The target is a phosphopantetheine-binding protein from Actinomycetes.

Target sequence: MSDRITEESFVAAFSAALEEVTEEPLPPGFTLDSKFIDLDLDSMSRLEVITCLEDRLQQVIGDRMLGQSFTPRDLLDALNERSSGEKD

Starting minibinder: SPSTRKLNPEQAREEIERLIPEARERFKVRKARMVRRATRRAVAIAEAGDVEGAVADHQKRMGLIPAYIPRRFRQQVAKIVRDALARL

Computed backbone of the complex, before any changes:
Amino acid sequence: MSDRITEESFVAAFSAALEEVTEEPLPPGFTLDSKFIDLDLDSMSRLEVITCLEDRLQQVIGDRMLGQSFTPRDLLDALNERSSGEKD
Amino acid sequence: SPSTRKLNPEQAREEIERLIPEARERFKVRKARMVRRATRRAVAIAEAGDVEGAVADHQKRMGLIPAYIPRRFRQQVAKIVRDALARL
Repeated sequence: MSDRITEESFVAAFSAALEEVTEEPLPPGFTLDSKFIDLDLDSMSRLEVITCLEDRLQQVIGDRMLGQSFTPRDLLDALNERSSGEKD
Repeated sequence: SPSTRKLNPEQAREEIERLIPEARERFKVRKARMVRRATRRAVAIAEAGDVEGAVADHQKRMGLIPAYIPRRFRQQVAKIVRDALARL
């Protein structure tokens, strides 16, 4: 079983990325189902968070994948689907 | 961590003068990380076969950093000053 990203490791990486960029604690009530739009980040801060997350996960999050993702869970699911490849 | 201890004016000045250079160094490191991450991302896009997209992505991100990092540094300096003055 290769390199599936667990919820726990993704939450840790995303939380660390967000805290690195904002220098603030996570918002109260944050979950993987919180919408990106509700994180109150300007566009450059959002780009920095995603880039930091890529580095922490050692993954590339393409613009298409990011544009199709409304929550961190959407990203997690997309990354895991890409890594596993679909098999018949 | 922020102190709640009251400061006299000379102490507030000393706190500000101590913290601003520390923030300046932190933002130099953060700028370097953003540059490295932008380069790593562009290489990954190119390796996936989209050389023109990689160049465009790199130019876009590198072009944004010179305005972004100084803005975030100025925001941090303003916070340092406000926090010290609030303790007078």

All structures and binding effects here are computational predictions; nothing has been measured.

## Variant 1

The starting design is our baseline, and the first replacements are Tyr68Asp and Gln76Glu, in binder helix 2. Tyr68 lies against target Met44, Ser45 and Glu48, hydrogen-bonding to the last, while Gln76 grazes target Glu23. As I read the prediction, this pair is a large loss for binding. No reliable complex emerges, plausibly because both new acids face acidic target residues.

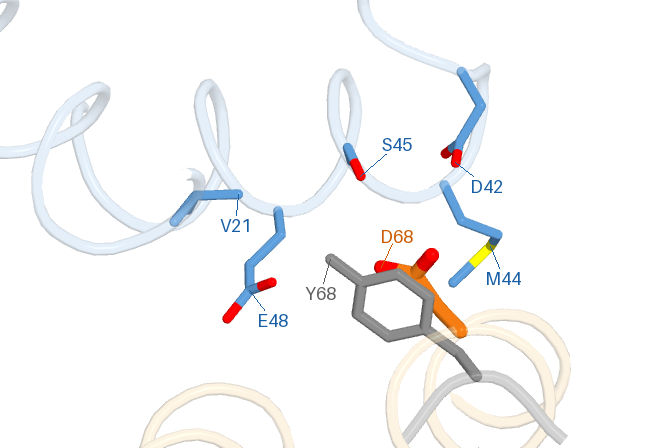
Tyr68Asp on the baseline pose, with the old side chain gray, the new one orange, and target residues including Met44 and Glu48 blue. Only one of the repeated predictions is pictured each time, with dashes for its possible hydrogen bonds; a bond that most other predictions lack is treated as absent in the text.

## Variant 2

Arg40Glu, in helix 1, alters a salt bridge partner of target Asp55, and Arg72Trp, in helix 2, a hydrogen bond donor to the target's Val21 backbone. If we introduce both, we see much looser predicted binding. The binder's placement becomes uncertain, and charge reversal beside Asp55 is a likely contributor.

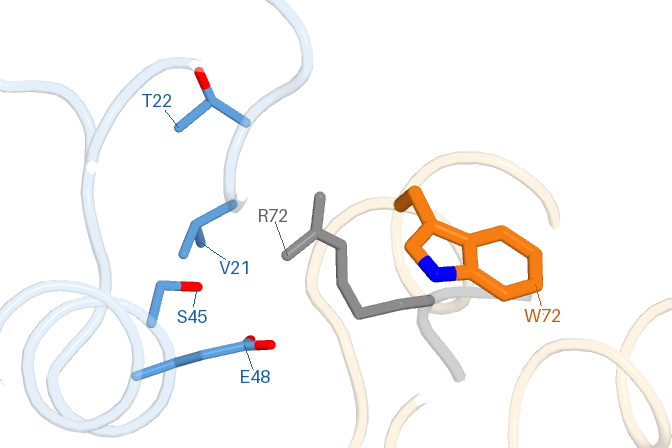
Arg72Trp near target Val21, Ser45 and Glu48.

## Variant 3

Next come Arg26Asp, Arg41Met and Leu64Pro. Arg26 pairs with target Glu23, Arg41 with target Glu54 and the Ile61 backbone, and Leu64 rests on target Met44. We try them, and modelled binding drops sharply. There is no dependable structure, but neither salt bridge can survive, and proline may distort helix 2.

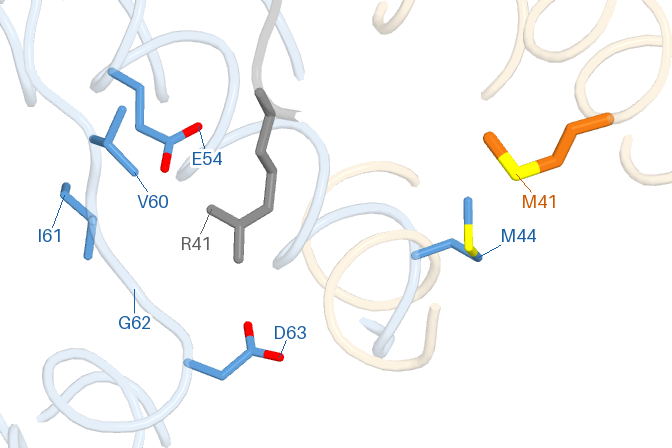
Arg41Met on the baseline pose, near target Glu54 and Ile61.

## Variant 4

Arg40Gln and Arg41Lys change the arginines paired with target Asp55 and Glu54, respectively. I read these as a large predicted loss, leaving the docking unresolved. Glutamine lacks the charge and lysine offers fewer hydrogen bonds, which may explain why such mild replacements cost so much.

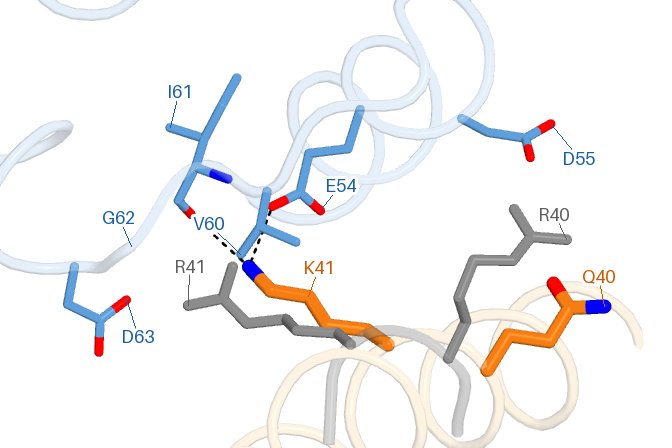
Arg40Gln and Arg41Lys near target Glu54, Asp55 and Ile61.

## Variant 5

Leu64Arg, Tyr68Phe and Arg72Phe alter the helix 2 face that meets target Met44, Ser45, Glu48 and Val21. With these in place, we see far weaker computed binding and no settled arrangement. Phenylalanine cannot make either old hydrogen bond, and arginine probably suits Met44 less than leucine does.

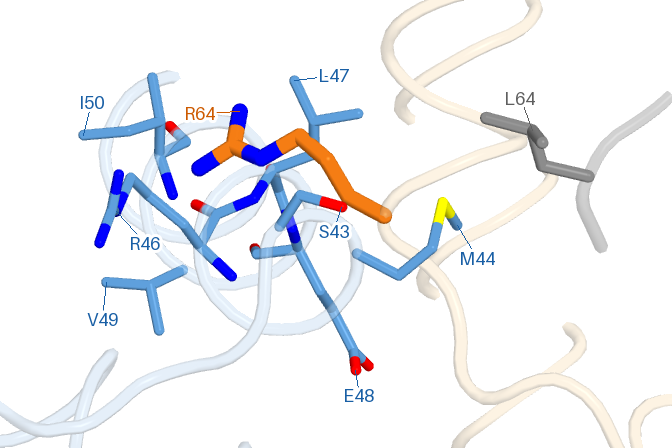
Leu64Arg on the baseline pose, near target Met44 and Leu47.

## Variant 6

Consider Pro21Ala, Arg61Tyr and Gln76Arg. Pro21 has no lasting target contact, Arg61 leans on target Leu47 and hydrogen-bonds to Thr51, and Gln76 skims target Glu23. Binding falls steeply, per the model. Without a trustworthy complex, we cannot tell which replacement is responsible.

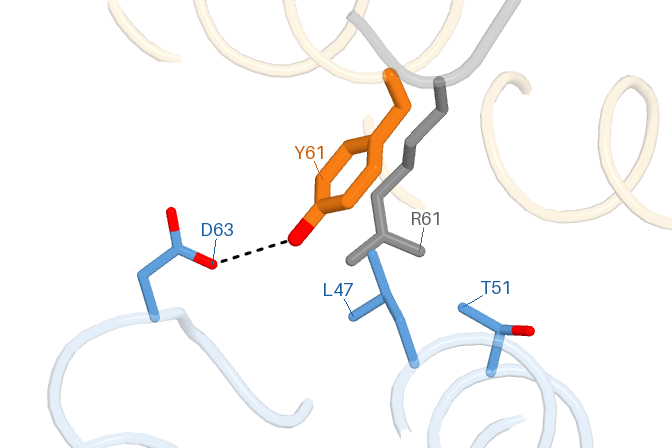
Arg61Tyr near target Leu47, Thr51 and Asp63.

## Variant 7

Phe27Leu, Met34Ala and Arg36Gln all lie in helix 1. Phe27 brushes target Glu23, Met34 sits against target Glu48, and Arg36 has no regular partner. To my eye, the prediction is a heavy loss for binding. The interface is undefined, though trimming Met34 may leave a gap.

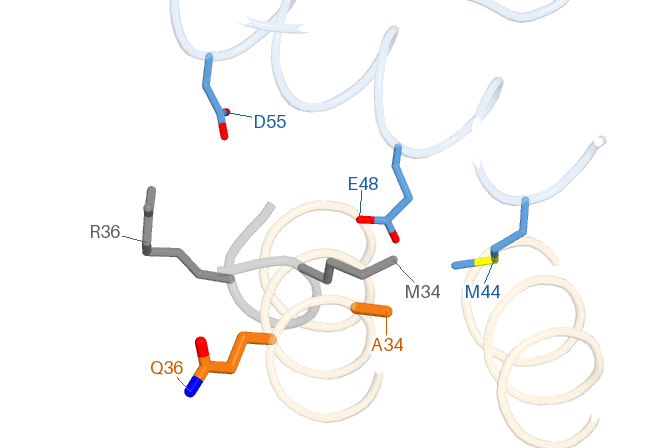
Met34Ala and Arg36Gln with target Met44, Glu48 and Asp55.

## Variant 8

Leu64Ala and Tyr68Gln change the residues covering target Met44, and Arg71Asn changes one paired with target Asp42. If we make all three, predicted binding becomes much looser, with no clear docking. The likely cost is less nonpolar cover together with a missing salt bridge.

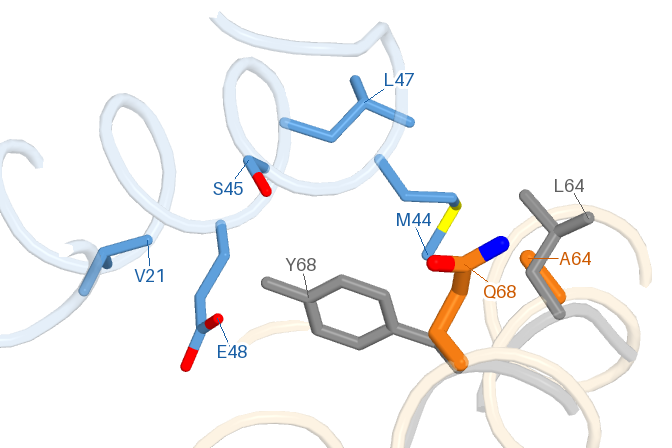
Leu64Ala and Tyr68Gln on the baseline pose, near target Met44 and Glu48.

## Variant 9

Now take Arg26Gln, Arg36Leu and Arg72Gln. Arg26 pairs with target Glu23, Arg36 is unengaged, and Arg72 bonds to the target's Val21 backbone. We try the set; modelled binding plunges and the placement is unreliable. Removing three positive charges probably weakens attraction to this acidic surface.

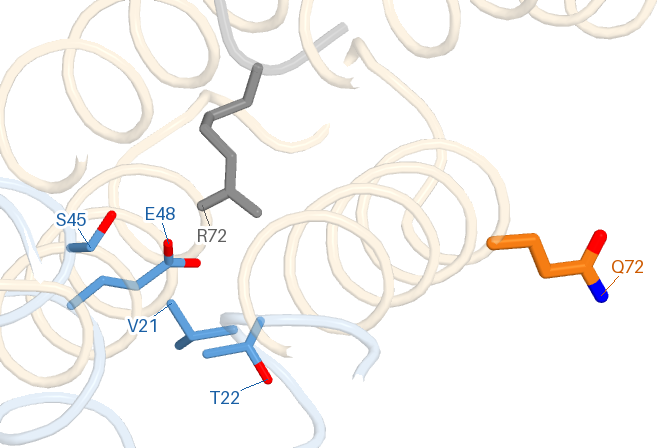
Arg72Gln on the baseline pose, near target Val21 and Ser45.

## Variant 10

Still working from the starting design, we make Leu19Lys, Gln76Arg and Lys79Arg. Of the old residues, only Gln76 reaches the target, lightly, at Glu23. The way I see it, this is a large predicted gain, and all three replacements enter the new baseline.

Binder Arg76 and Arg79 both form salt bridges with target Glu23, and Arg76 also lies against it. Lys19 makes no lasting contact. The binder shifts: its Arg26 releases Glu23, its Arg30 leaves target Val21 and leans on Glu48, and its Arg33 adds target Cys52 and Asp55. Long cations converging on one glutamate plausibly drive the gain, but no replacement is isolated, and Gln76Arg does not rescue variant 6.

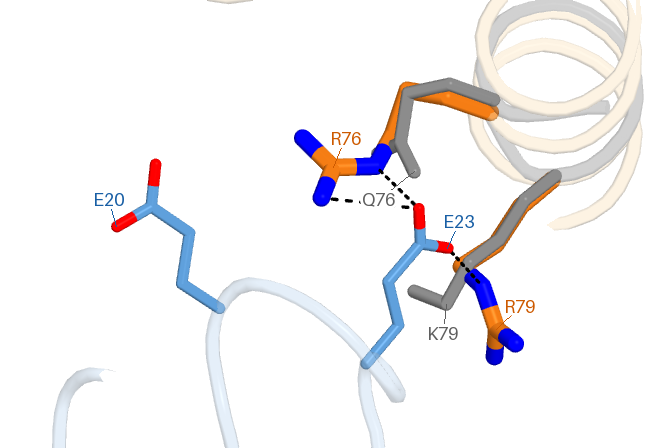
Gln76Arg and Lys79Arg near target Glu20 and Glu23, with the old binder laid onto the new pose.

## Variant 11

Phe27Met and Arg36Ala change residues that, in this baseline, just brush target Glu23 and Asp55, respectively. If we introduce them, we see much looser computed binding. Met27 still grazes Glu23, and Ala36 has no steady partner. Elsewhere, binder Arg40, Arg72 and Arg79 lose their interactions with target Val60, Ser45 and Glu23, respectively, so peripheral residues may help position the rest.

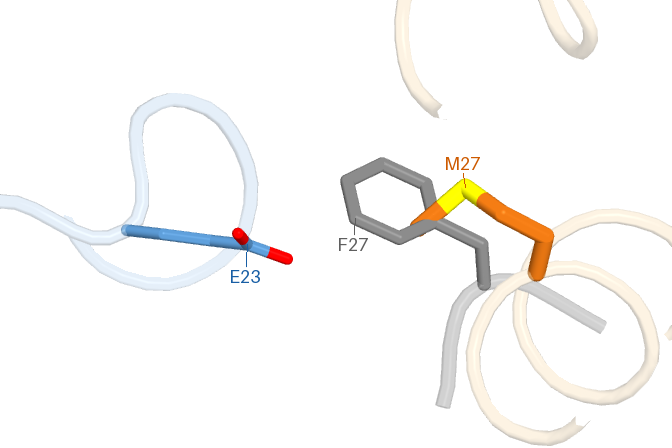
Phe27Met beside target Glu23, with the old binder laid onto the new pose.

## Variant 12

Here we have Arg37Leu, Leu64Arg and Ile65Leu. Arg37 now lies on target Thr51, pairs with Glu54 and Asp63, and bonds to the Ile61 backbone. Leu64 and, faintly, Ile65 touch target Met44. Binding drops steeply, per the model, and no credible complex remains. Lost polar bonds at position 37 and a charge beside Met44 could both contribute.

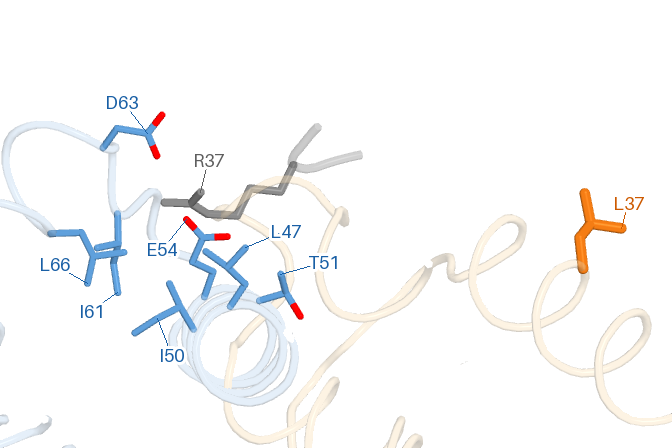
Arg37Leu on the baseline pose, near target Thr51, Glu54 and Asp63.

## Variant 13

Arg37His and Leu64Phe revisit that polar network and the contact with target Met44. I read the result as a large loss in predicted binding.

His37 meets target Thr51 and hydrogen-bonds to Glu54, without the salt bridges, while Phe64 covers target Met44 and Leu47. Binder Arg40 trades target Glu54 and Val60 for Asp55. The added nonpolar contact apparently cannot offset these rearrangements.

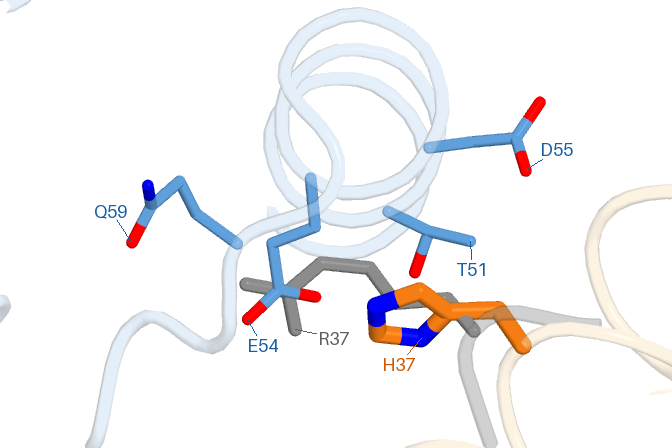
Arg37His near target Thr51 and Glu54, with the old binder laid onto the new pose.

## Variant 14

Arg37Tyr, Tyr68Arg and Arg79His alter the contacts around target Thr51, Met44 and Glu23, respectively. With all three, we see far looser predicted binding and no definite docking. Disturbing separate anchors together may be more than the interface tolerates.

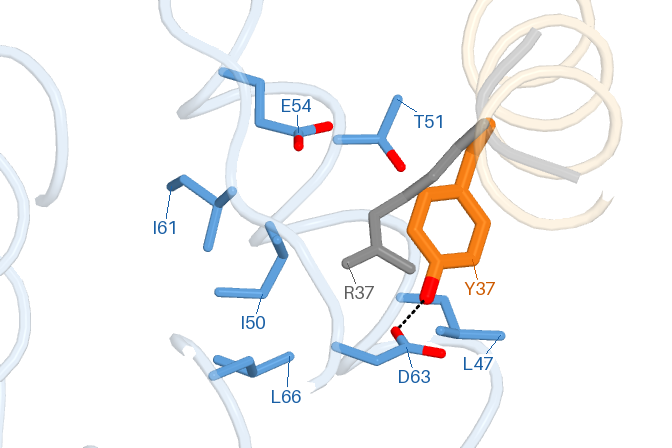
Arg37Tyr near target Leu47, Thr51 and Glu54.

## Variant 15

Next are Phe27Tyr, Glu47Arg and Arg79Lys. Phe27 skims target Glu23, Arg79 pairs with it, and binder Glu47 has no stable target contact. We try them; modelled binding drops, though less severely than in the earlier losses.

Tyr27 hydrogen-bonds to Glu23 and Arg47 remains unengaged, but Lys79 merely grazes target Glu24. Other contacts also rearrange, so we can only suspect that position 79 needs arginine's reach as well as its charge.

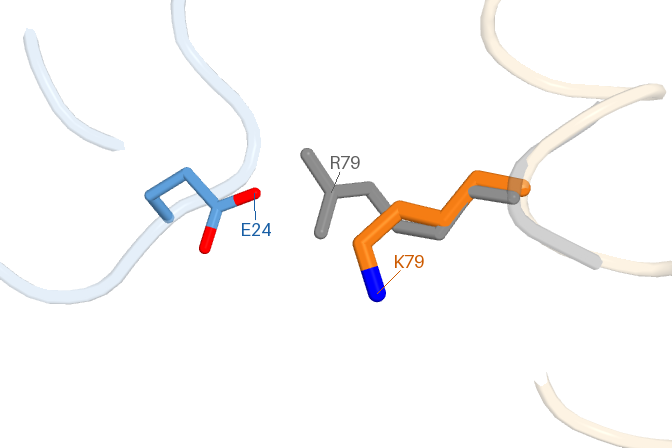
Arg79Lys beside target Glu24, with the old binder laid onto the new pose.

## Variant 16

Ile65Trp, Tyr68Gln and Arg79Asn run along helix 2. Ile65 brushes target Met44, Tyr68 covers it and hydrogen-bonds to target Ser45 and Glu48, and Arg79 pairs with target Glu23. As I see it, the prediction is a major loss. The complex is unresolved, perhaps because the tyrosine ring and a salt bridge go together.

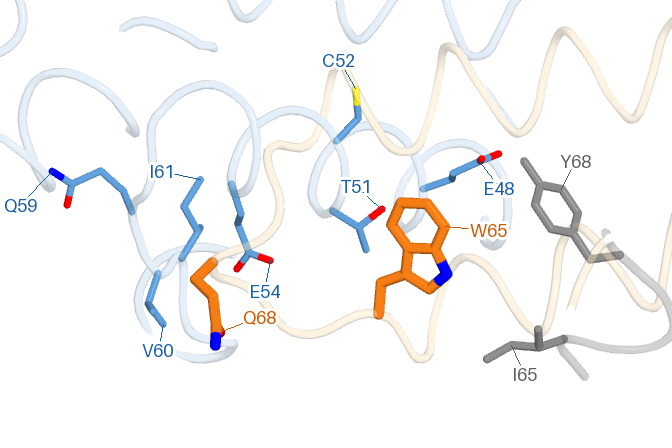
Ile65Trp and Tyr68Gln on the baseline pose, with target Glu48, Thr51 and Glu54.

## Variant 17

Now we make Arg33Asn, Tyr68Lys and Arg76Gln. Arg33 bridges target Glu20 and Asp55, Tyr68 spans target Met44, Ser45 and Glu48, and Arg76 holds target Glu23. If we introduce these, computed binding loosens greatly, with no convincing placement. Neutral amides cannot keep the salt bridges, and lysine is probably a poor substitute for a broad ring.

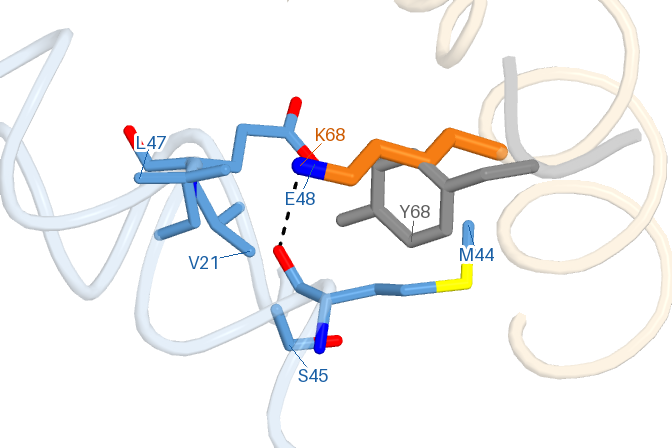
Tyr68Lys near target Met44, Ser45 and Glu48.

## Variant 18

Arg37Trp and Arg61Trp put a tryptophan on each helix. Arg37 engages target Thr51, Glu54, Ile61 and Asp63, whereas Arg61 now only skims target Leu47. We try the pair; binding rises, per the model, and both join the baseline.

Trp37 lies against target Leu47 and Thr51, and Trp61 against target Met44 and Leu47. Burying this largely nonpolar patch plausibly outweighs the lost salt bridges. Variants with leucine, histidine or tyrosine at 37, or tyrosine at 61, fare badly, so ring size or the pairing may matter, although each of those carries other replacements too.

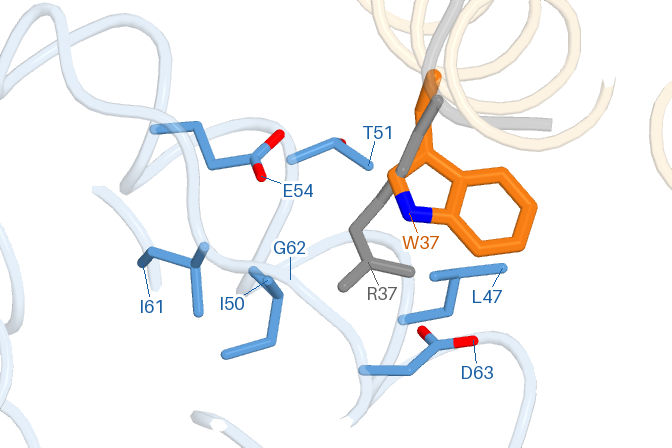
Arg37Trp near target Leu47, Thr51 and Glu54.

## Variant 19

Consider Met34Arg, Ile65Phe and Tyr68Trp. Met34 rests against target Leu47 and Glu48, Ile65 grazes target Met44, and Tyr68 still covers Met44, Ser45 and Glu48. I read these as a large predicted loss for binding. No reliable structure shows why, but bulkier side chains may crowd the centre of the interface.

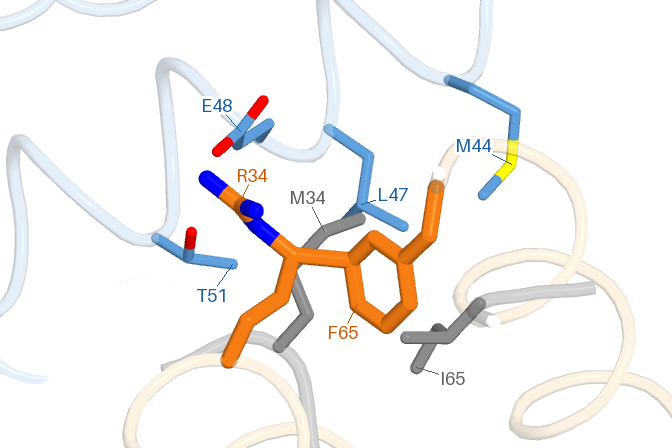
Met34Arg and Ile65Phe on the baseline pose, near target Met44, Leu47 and Glu48.

## What this target wants

The best design is variant 18, which carries Leu19Lys, Arg37Trp, Arg61Trp, Gln76Arg and Lys79Arg. It is predicted to bind far better than the start, with a confidently modelled interface.

Final sequence: SPSTRKLNPEQAREEIERKIPEARERFKVRKARMVRWATRRAVAIAEAGDVEGAVADHQKWMGLIPAYIPRRFRQRVARIVRDALARL

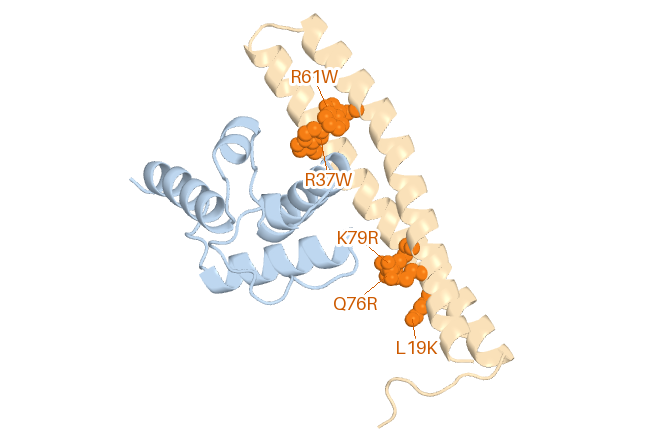
The final complex, with the target pale blue, the binder pale orange, and side chains that differ from the start as orange spheres.

The predictions favor a nonpolar centre surrounded by positive charge. In the centre, binder Met34, Trp37, Trp61 and Leu64 cover target Met44, Leu47 and Thr51. Binder Tyr68 adds a ring against Met44 and a hydrogen bond to target Glu48, and every variant replacing it fares far worse.

Around this centre, the predictions favor arginines. Binder Arg30 pairs with target Glu48, Arg33 with Glu20, Arg40 with Glu54, Arg41 with Asp63, and both Arg76 and Arg79 with Glu23. Binder Arg72 hydrogen-bonds to target Ser45 and the Val21 backbone.

They disfavor acids facing this acidic surface, neutral or shorter substitutes for those arginines, proline within helix 2, and shrinking or charging the central residues. Because every variant combines replacements, these preferences are inferred from groups, and the worth of any single side chain remains uncertain.